Engineer: The target is a DUF3263 domain-containing protein from Rhodococcus kyotonensis.

Target sequence: MSGDAGEWVVVMVGDERRDCQRMDAEMTSADVDRAMVDYLLRWVNSGGGPAAEIVDRFGLSAWAFHRRVLEILDDRPDWAIGELGLSPVMLARMKAVAGRRVWLST

Starting nanobody, numbered sequentially along the chain: QVQLQESGGGLVQAGGSLRLSCAASGSTSSIDGMGWYRQAPGKQRELLASILDNRYLNYADSVKDRFTISRDNAKNTVYLQINSLKPEDTAVYYCNSKRFYGNDRVDDYWGQGTQVTVSS

Structure prediction before any mutation:
Amino acid sequence: MSGDAGEWVVVMVGDERRDCQRMDAEMTSADVDRAMVDYLLRWVNSGGGPAAEIVDRFGLSAWAFHRRVLEILDDRPDWAIGELGLSPVMLARMKAVAGRRVWLST
Amino acid sequence: QVQLQESGGGLVQAGGSLRLSCAASGSTSSIDGMGWYRQAPGKQRELLASILDNRYLNYADSVKDRFTISRDNAKNTVYLQINSLKPEDTAVYYCNSKRFYGNDRVDDYWGQGTQVTVSS
Repeated sequence: MSGDAGEWVVVMVGDERRDCQRMDAEMTSADVDRAMVDYLLRWVNSGGGPAAEIVDRFGLSAWAFHRRVLEILDDRPDWAIGELGLSPVMLARMKAVAGRRVWLST
Repeated sequence: QVQLQESGGGLVQAGGSLRLSCAASGSTSSIDGMGWYRQAPGKQRELLASILDNRYLNYADSVKDRFTISRDNAKNTVYLQINSLKPEDTAVYYCNSKRFYGNDRVDDYWGQGTQVTVSS
């Protein structure tokens, strides 16, 4: 009972729970950002992915997901072009798709 | 609270152009985006163009080569330039403004609409 409840609660449920939380915390914002941009790129010709899948994969509403993608692409266009290999035309198209999904809130 | 006033509609011959204006007043600092819709008799209202965050432009595929949305940065006014007009563009054109909340709530404000009639 007097075990390390505060620290143990953080580490409790064994190594698996801690590993899941640590993996989420240690998956960098860059890793998550890349996954989100890659997901939208896969769906760009369809106007974006299904909202339910976005919730399941990223834990975000379609609105929040596409808002975040807009921010990523607008804040780091050189990264998107250089690291992800997006052409300037595709970058603009992805922003347009994301912006439309924000506007529609779907 | 936001009030929107459209102007610039009217009667025009096919092939002609009009510039629609939408002036926003009231709580304009809370506006996240502005856009234009139209509704023809017996049809659903359709989104034509929008500006999100004063920077992200979107157009319906059916109009993207003929219509241009723009904003006067010094004013709370958006414009819709509508070129190469066709009789099927005849409709009431509505200005819309939106405020988005982080919890999926969206406040929509609408103008009264301005009639565009395109004669053949």

Analyst: Every structure here is computed, and every verdict on binding comes from a prediction about the interface, not a measurement.

Engineer: The binder's Arg55, in CDR2, forms a salt bridge with the target's Asp74. Does Arg55Lys do anything to binding at all?

Analyst: Not really, it's predicted to be neutral. Lysine makes the same salt bridge, so either positive side chain seems to serve. We keep the starting design.

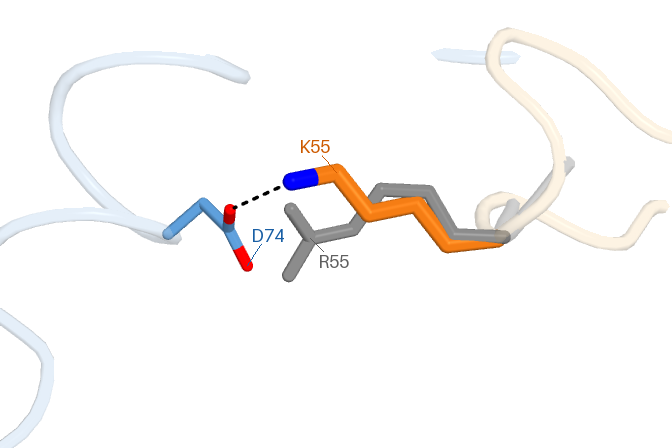
Arg55Lys beside Asp74, with the old side chain gray, the new one orange and target residues blue. These views use one predicted model apiece and draw its polar contacts as dashes; only those that persist from model to model count as bonds in the text.

Engineer: Leu52, also in CDR2, rests against the target's Val102. Any binding penalty from Leu52Trp?

Analyst: Yes, a predicted penalty. Tryptophan reaches the target's Leu70, Gly99, Val102 and Trp103, but the binder shifts, and its Asn58 trades contact with the target's Arg100 for Gly99. The large ring may fit only by displacing its neighbors.

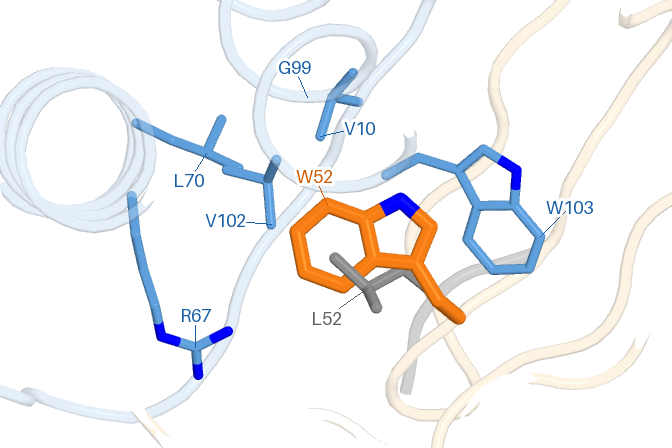
Leu52Trp, with both designs overlaid, near the target's Leu70, Gly99, Val102 and Trp103.

Engineer: Next come Gly35Ala in CDR1, Tyr59Met in CDR2 and Gly102Ser in CDR3. The old residues only graze the target's Trp103, Arg100 and Trp63, respectively. Should I expect a boost?

Analyst: No, expect a steep decline. Ala35 presses on Trp103, Met59 still grazes Arg100, and Ser102 has no lasting contact. The binder's Asp32 gains a salt bridge to the target's Arg67, but its Phe100 loses Trp103 and its Asn58 loses Arg100. Crowding around Trp103 is plausible, though the three mutations can't be separated.

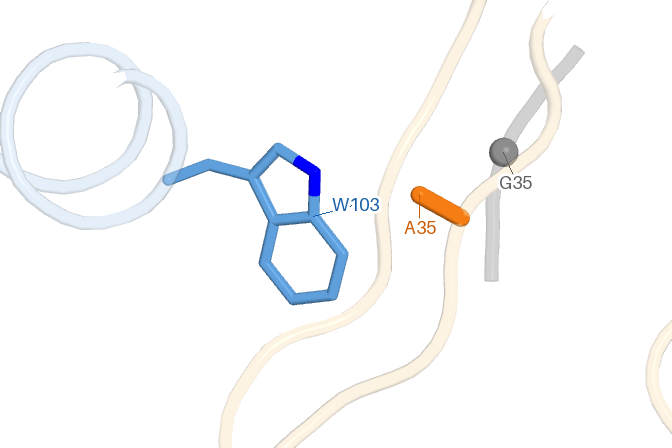
Gly35Ala next to the target's Trp103.

Engineer: Asn96, in the binder's CDR3, brushes the target's Trp103. Should Asn96Asp be avoided?

Analyst: Yes, predicted binding drops. Aspartate lies more firmly against Trp103, but burying a negative charge beside an aromatic ring probably costs more than the contact returns.

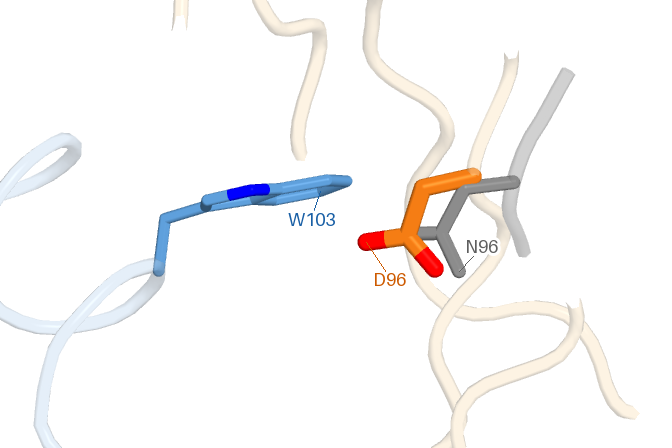
Asn96Asp next to the target's Trp103.

Engineer: This round combines Arg55Lys, Tyr56Phe and Asn58Asp in CDR2. Arg55 pairs with the target's Asp74, while Tyr56 lies against Leu70 and Asp74 and hydrogen-bonds to the latter. Asn58 touches the target's Ala96 and Arg100 and hydrogen-bonds to the Ala96 backbone. Tell me if the set compromises binding.

Analyst: It doesn't; it strengthens predicted binding, and this becomes the best design so far. Lys55 keeps the salt bridge. Phe56 gives up the hydrogen bond but packs against the target's Leu70, Asp74 and Lys95. Asp58 leaves Ala96 and forms a salt bridge with Arg100. Since Arg55Lys alone is neutral, the gain probably comes from the new charge pair, the ring's packing, or both.

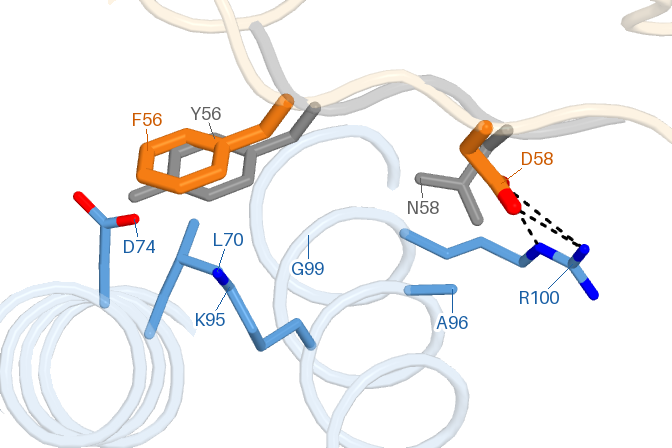
Tyr56Phe and Asn58Asp among the target's Leu70, Asp74, Lys95, Ala96 and Arg100.

Engineer: Building on that design, does Gly35Phe do anything to binding? The glycine makes only slight contact with the target's Trp103.

Analyst: Yes, it weakens it sharply in the prediction. The binder docks differently, with Phe35 against the target's Phe58 and Gly59. The original arrangement probably has no room for a ring here.

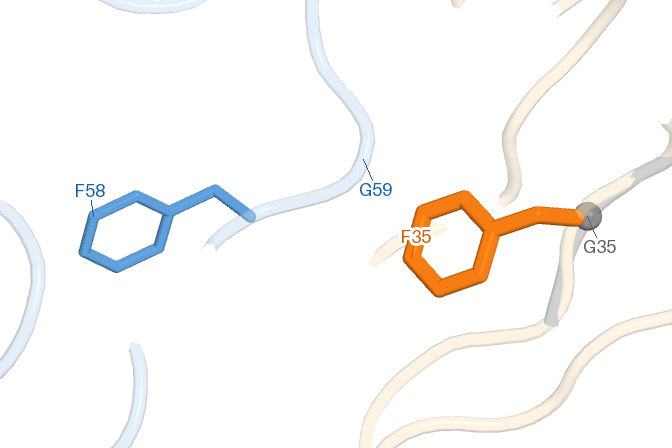
Gly35Phe, with both designs overlaid, near the target's Phe58 and Gly59.

Engineer: Next door in CDR1, Met34 also skims the target's Trp103. Any penalty from Met34Thr?

Analyst: None predicted, and no bonus either. Threonine touches Trp103 just as lightly, so this side chain seems to add little to the interface. Met34 stays.

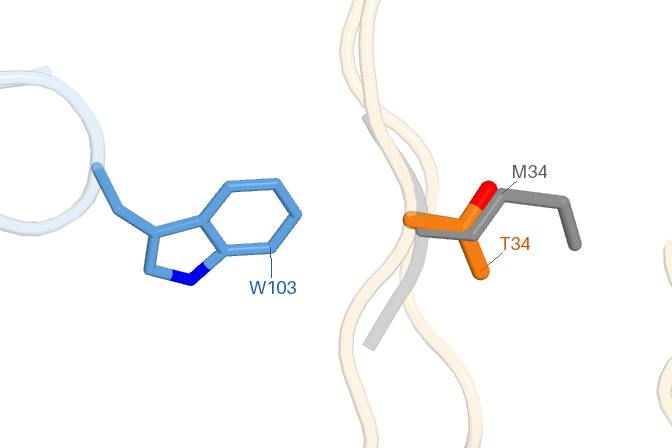
Met34Thr near the target's Trp103.

Engineer: Ser50, in CDR2, sits against the target's Trp103. Should I expect Ser50Arg to boost binding?

Analyst: No, expect a large decline. The prediction finds no reliable way to seat the binder, so there are no contacts to interpret. A long, charged side chain probably can't fit where serine meets the tryptophan.

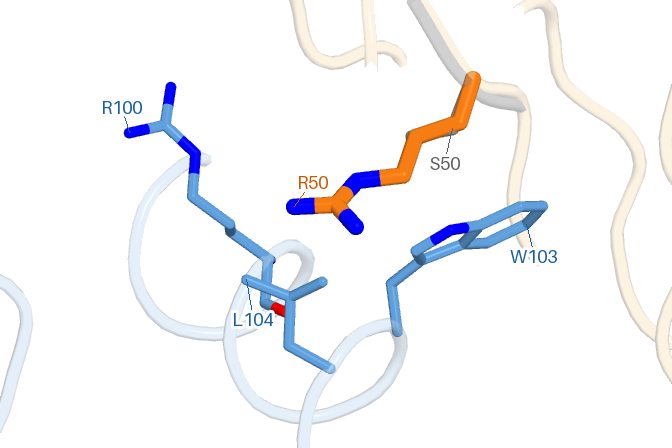
Ser50Arg, laid onto the earlier pose, near the target's Arg100, Trp103 and Leu104.

Engineer: Back at the binder's Gly35, with its light touch on the target's Trp103, should Gly35Arg be avoided?

Analyst: Yes, predicted binding falls a long way. Arginine packs against Trp103 and hydrogen-bonds to its backbone, but in a different binding arrangement. As with phenylalanine, the added bulk seems incompatible with the original fit.

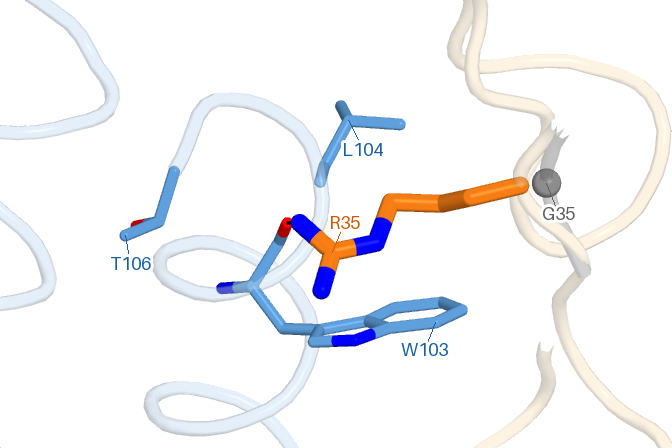
Gly35Arg, with both designs overlaid, near the target's Trp103, Leu104 and Thr106.

Engineer: Now take Ser50Ala, Tyr59Lys and, in CDR3, Val106Ile. Ser50 contacts the target's Trp103, Tyr59 has a backbone hydrogen bond with Arg100, and Val106 rests on Thr106. Tell me if these compromise binding.

Analyst: Yes, modelled binding is badly compromised. Ala50 still meets Trp103, but Lys59 loses its hold and Ile106 only brushes the target's Ser105. The binder's Phe56 also loses all three partners, while its Lys55 settles against the target's Leu70 and Asp74, and its Leu57 against Gly99. That CDR2 rearrangement may explain the loss, but no single mutation can be blamed.

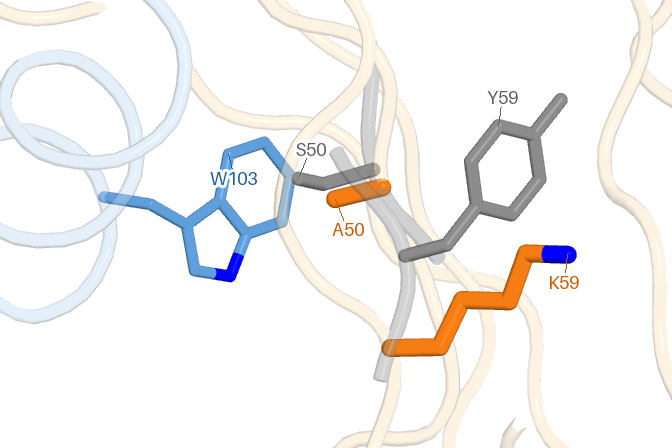
Ser50Ala and Tyr59Lys, shown with the target's Trp103.

Engineer: Do Gly33Asp, Phe56Pro and Lys98Pro together do anything to binding? Gly33 in CDR1 grazes the target's Trp103, Lys98 in CDR3 packs against it, and Phe56 covers Leu70, Asp74 and Lys95.

Analyst: Yes, they greatly weaken predicted binding, and no trustworthy pose emerges. The prolines remove two packing side chains and may distort their loops, while aspartate adds charge near Trp103. Any of these could be responsible.

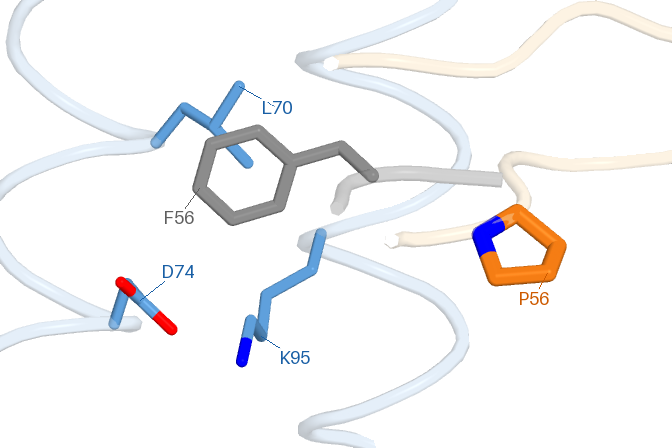
Phe56Pro, laid onto the earlier pose, beside the target's Leu70, Asp74 and Lys95.

Engineer: Any penalty from Asp53Ser, Tyr59His and Asn103Ala? Asp53 in CDR2 has a salt bridge with the target's Arg67, Tyr59 has its backbone bond with Arg100, and Asn103 in CDR3 just reaches Trp63.

Analyst: Yes, the prediction shows a penalty. His59 preserves the backbone bond and Ala103 packs against Trp63, but Ser53 makes no stable contact. The missing salt bridge is the likeliest cause, though this round doesn't isolate it.

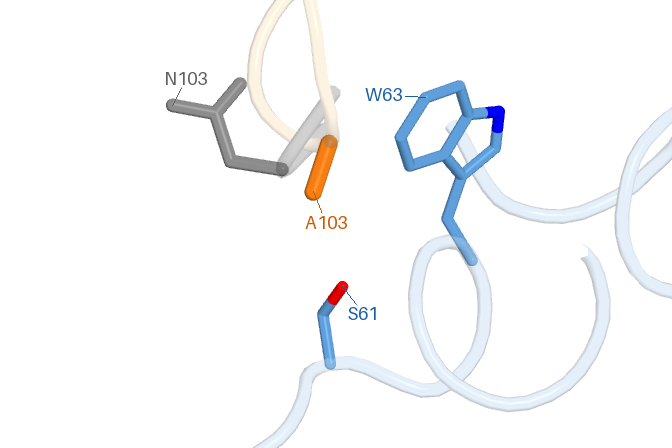
Asn103Ala near the target's Ser61 and Trp63.

Engineer: Leu57, in CDR2, has no consistent contact with the target. Should I expect Leu57Thr to boost binding?

Analyst: Yes, a boost is predicted, and this is now the best design so far. Threonine only brushes the target's Ala96, so the contacts don't explain the gain. Its branched side chain may favor a backbone shape that positions the binder's Phe56 and Asp58, but that is conjecture.

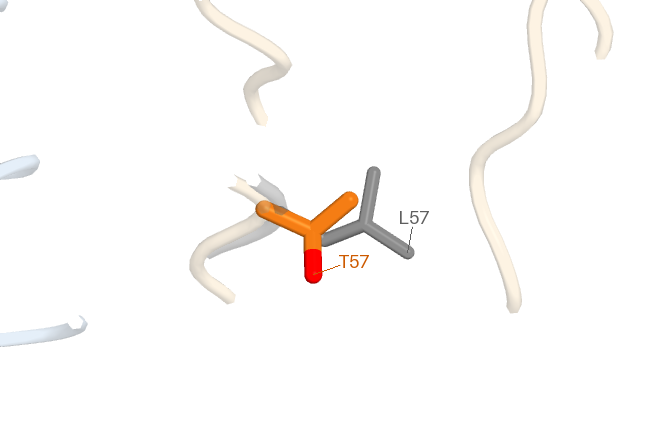
Leu57Thr, with no target residue close enough to be drawn.

Engineer: With Thr57 carried forward, should Ser30Gly be avoided? That CDR1 serine doesn't regularly touch the target.

Analyst: Not necessarily; it's neutral in the prediction. Glycine makes no lasting contact either, which suggests this position is outside the working interface. We keep Ser30.

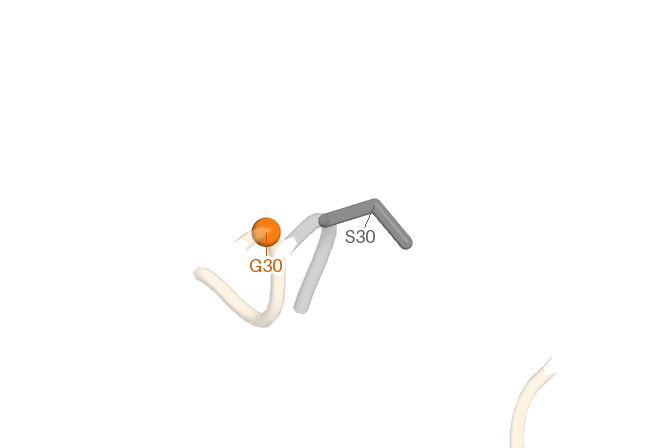
Ser30Gly, with no target residue close enough to be drawn.

Engineer: The binder's Gly35 still lies at the edge of the target's Trp103. Tell me if Gly35Asn compromises binding.

Analyst: Yes, predicted binding is severely compromised, with no dependable pose. Aromatic, charged and now modest polar side chains all fare badly here, as does the combination containing alanine. Lack of space is the simplest common explanation.

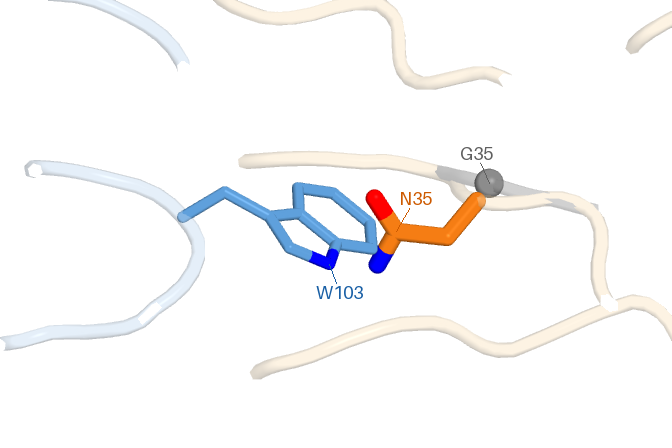
Gly35Asn, laid onto the earlier pose, next to the target's Trp103.

Engineer: Do Leu52Lys, Phe56Tyr and Asp58Thr do anything to binding? Leu52 now packs against the target's Gly99, Val102 and Trp103, Phe56 against Leu70, Asp74 and Lys95, and Asp58 pairs with Arg100.

Analyst: Yes, they weaken modelled binding drastically, and the binder can't be placed with confidence. Tyrosine is the starting residue at 56, so I suspect the other two more. Lysine brings charge to a hydrophobic patch, and threonine can't form the salt bridge. Their shares are unknown.

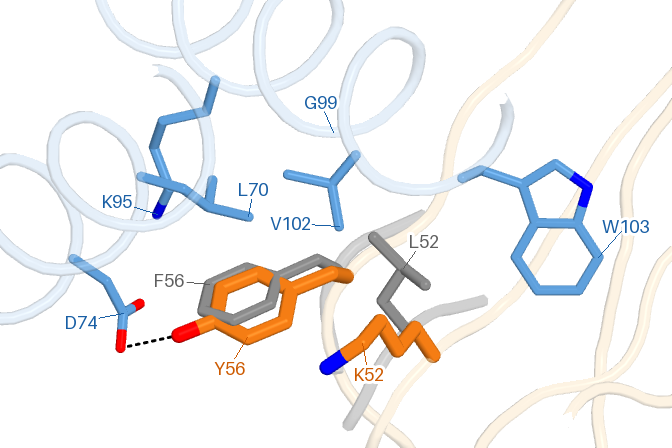
Leu52Lys and Phe56Tyr near the target's Leu70, Asp74, Lys95, Gly99, Val102 and Trp103.

Engineer: The binder's Lys98 lies along the target's Trp103. Any penalty from Lys98Tyr?

Analyst: Yes, a penalty is predicted. The binder adopts another pose, in which Tyr98 hydrogen-bonds to the backbone of the target's Phe58. Lysine's slim, flexible chain probably fits along the tryptophan better than a rigid ring does.

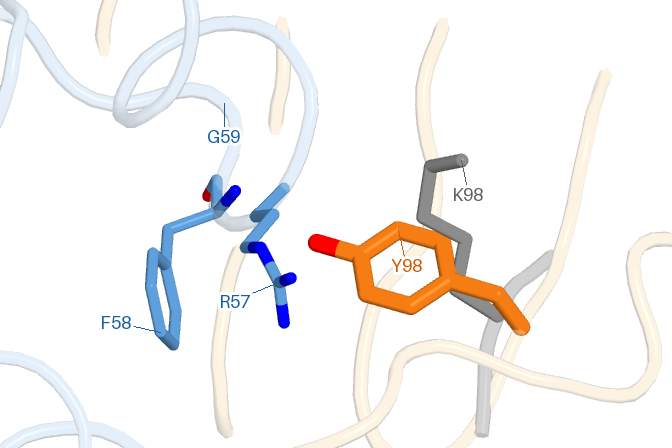
Lys98Tyr, with both designs overlaid, near the target's Arg57, Phe58 and Gly59.

Engineer: Should I expect a boost from Ser30Gly, Met34Thr and Asn103Asp together? In this design the binder's Ser30 and Asn103 make no stable contact, and Met34 skims the target's Trp103.

Analyst: No, expect no change. Gly30 stays clear of the target, Thr34 skims Trp103, and Asp103 just reaches Trp63. All three appear peripheral, and none is carried forward.

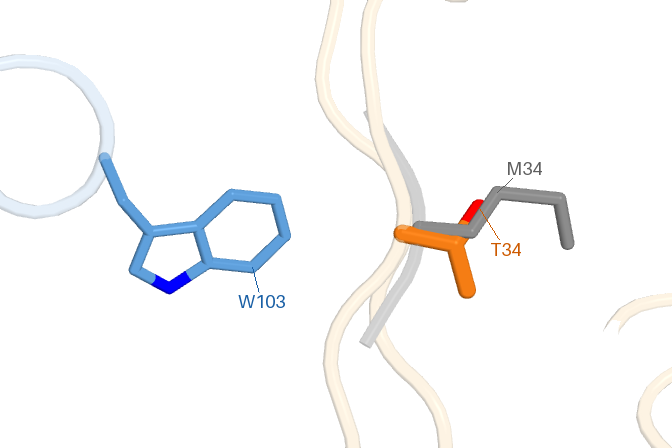
Met34Thr near the target's Trp103.

Engineer: The binder's Asp53 pairs with the target's Arg67. Should Asp53Asn be avoided?

Analyst: Yes, predicted binding drops steeply. Asparagine has nearly the same shape but no charge, and it holds no lasting contact. The binder's Val106 picks up the target's Thr106 without making good the loss. Serine also loses this bridge, so the negative charge seems essential, though the contacts don't say why the combination containing serine suffers less.

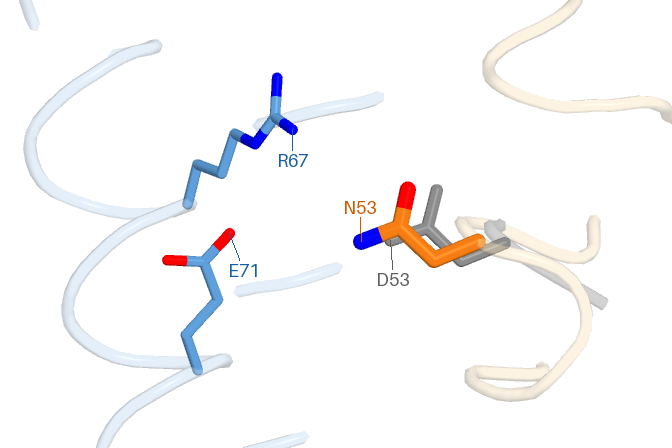
Asp53Asn near the target's Arg67 and Glu71.

Engineer: Which design comes out best overall?

Analyst: The one carrying Arg55Lys, Tyr56Phe, Leu57Thr and Asn58Asp, all in CDR2. It is predicted to bind better than the start, with a confidently modelled interface.

Final sequence: QVQLQESGGGLVQAGGSLRLSCAASGSTSSIDGMGWYRQAPGKQRELLASILDNKFTDYADSVKDRFTISRDNAKNTVYLQINSLKPEDTAVYYCNSKRFYGNDRVDDYWGQGTQVTVSS

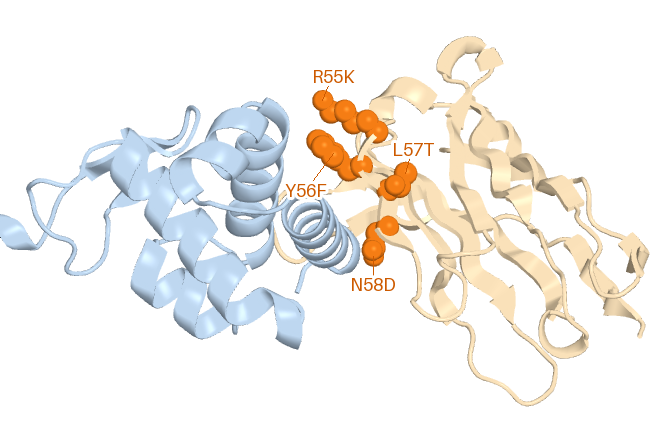
The final complex, with the target pale blue, the binder pale orange and side chains that differ from the start as orange spheres.

Engineer: So what does this target want from a binder?

Analyst: The predictions favor a close fit around the target's Trp103. The binder's framework Tyr37 hydrogen-bonds to it, and Leu47, Ser50, Leu52, Lys98 and Phe100 pack around it, with Phe100 also covering the target's Trp63 and Val102. That fit seems to need glycine at binder position 35, a small residue at 50, a medium hydrophobic one at 52 and a slim chain at 98.

They also favor three salt bridges from CDR2: Asp53 to the target's Arg67, lysine or arginine at 55 to Asp74, and Asp58 to Arg100. Asp58 is favored in company with Phe56, which lies over the target's Leu70, Asp74 and Lys95. Threonine is preferred to leucine at 57, and Tyr59 adds a backbone hydrogen bond with Arg100.

Binder positions 30, 34 and 103 tolerate the substitutions tried. The predictions argue against adding bulk around Trp103, placing a negative charge at binder position 96, or removing the one at 53. Extra contacts are a poor guide when they come with a displaced binder.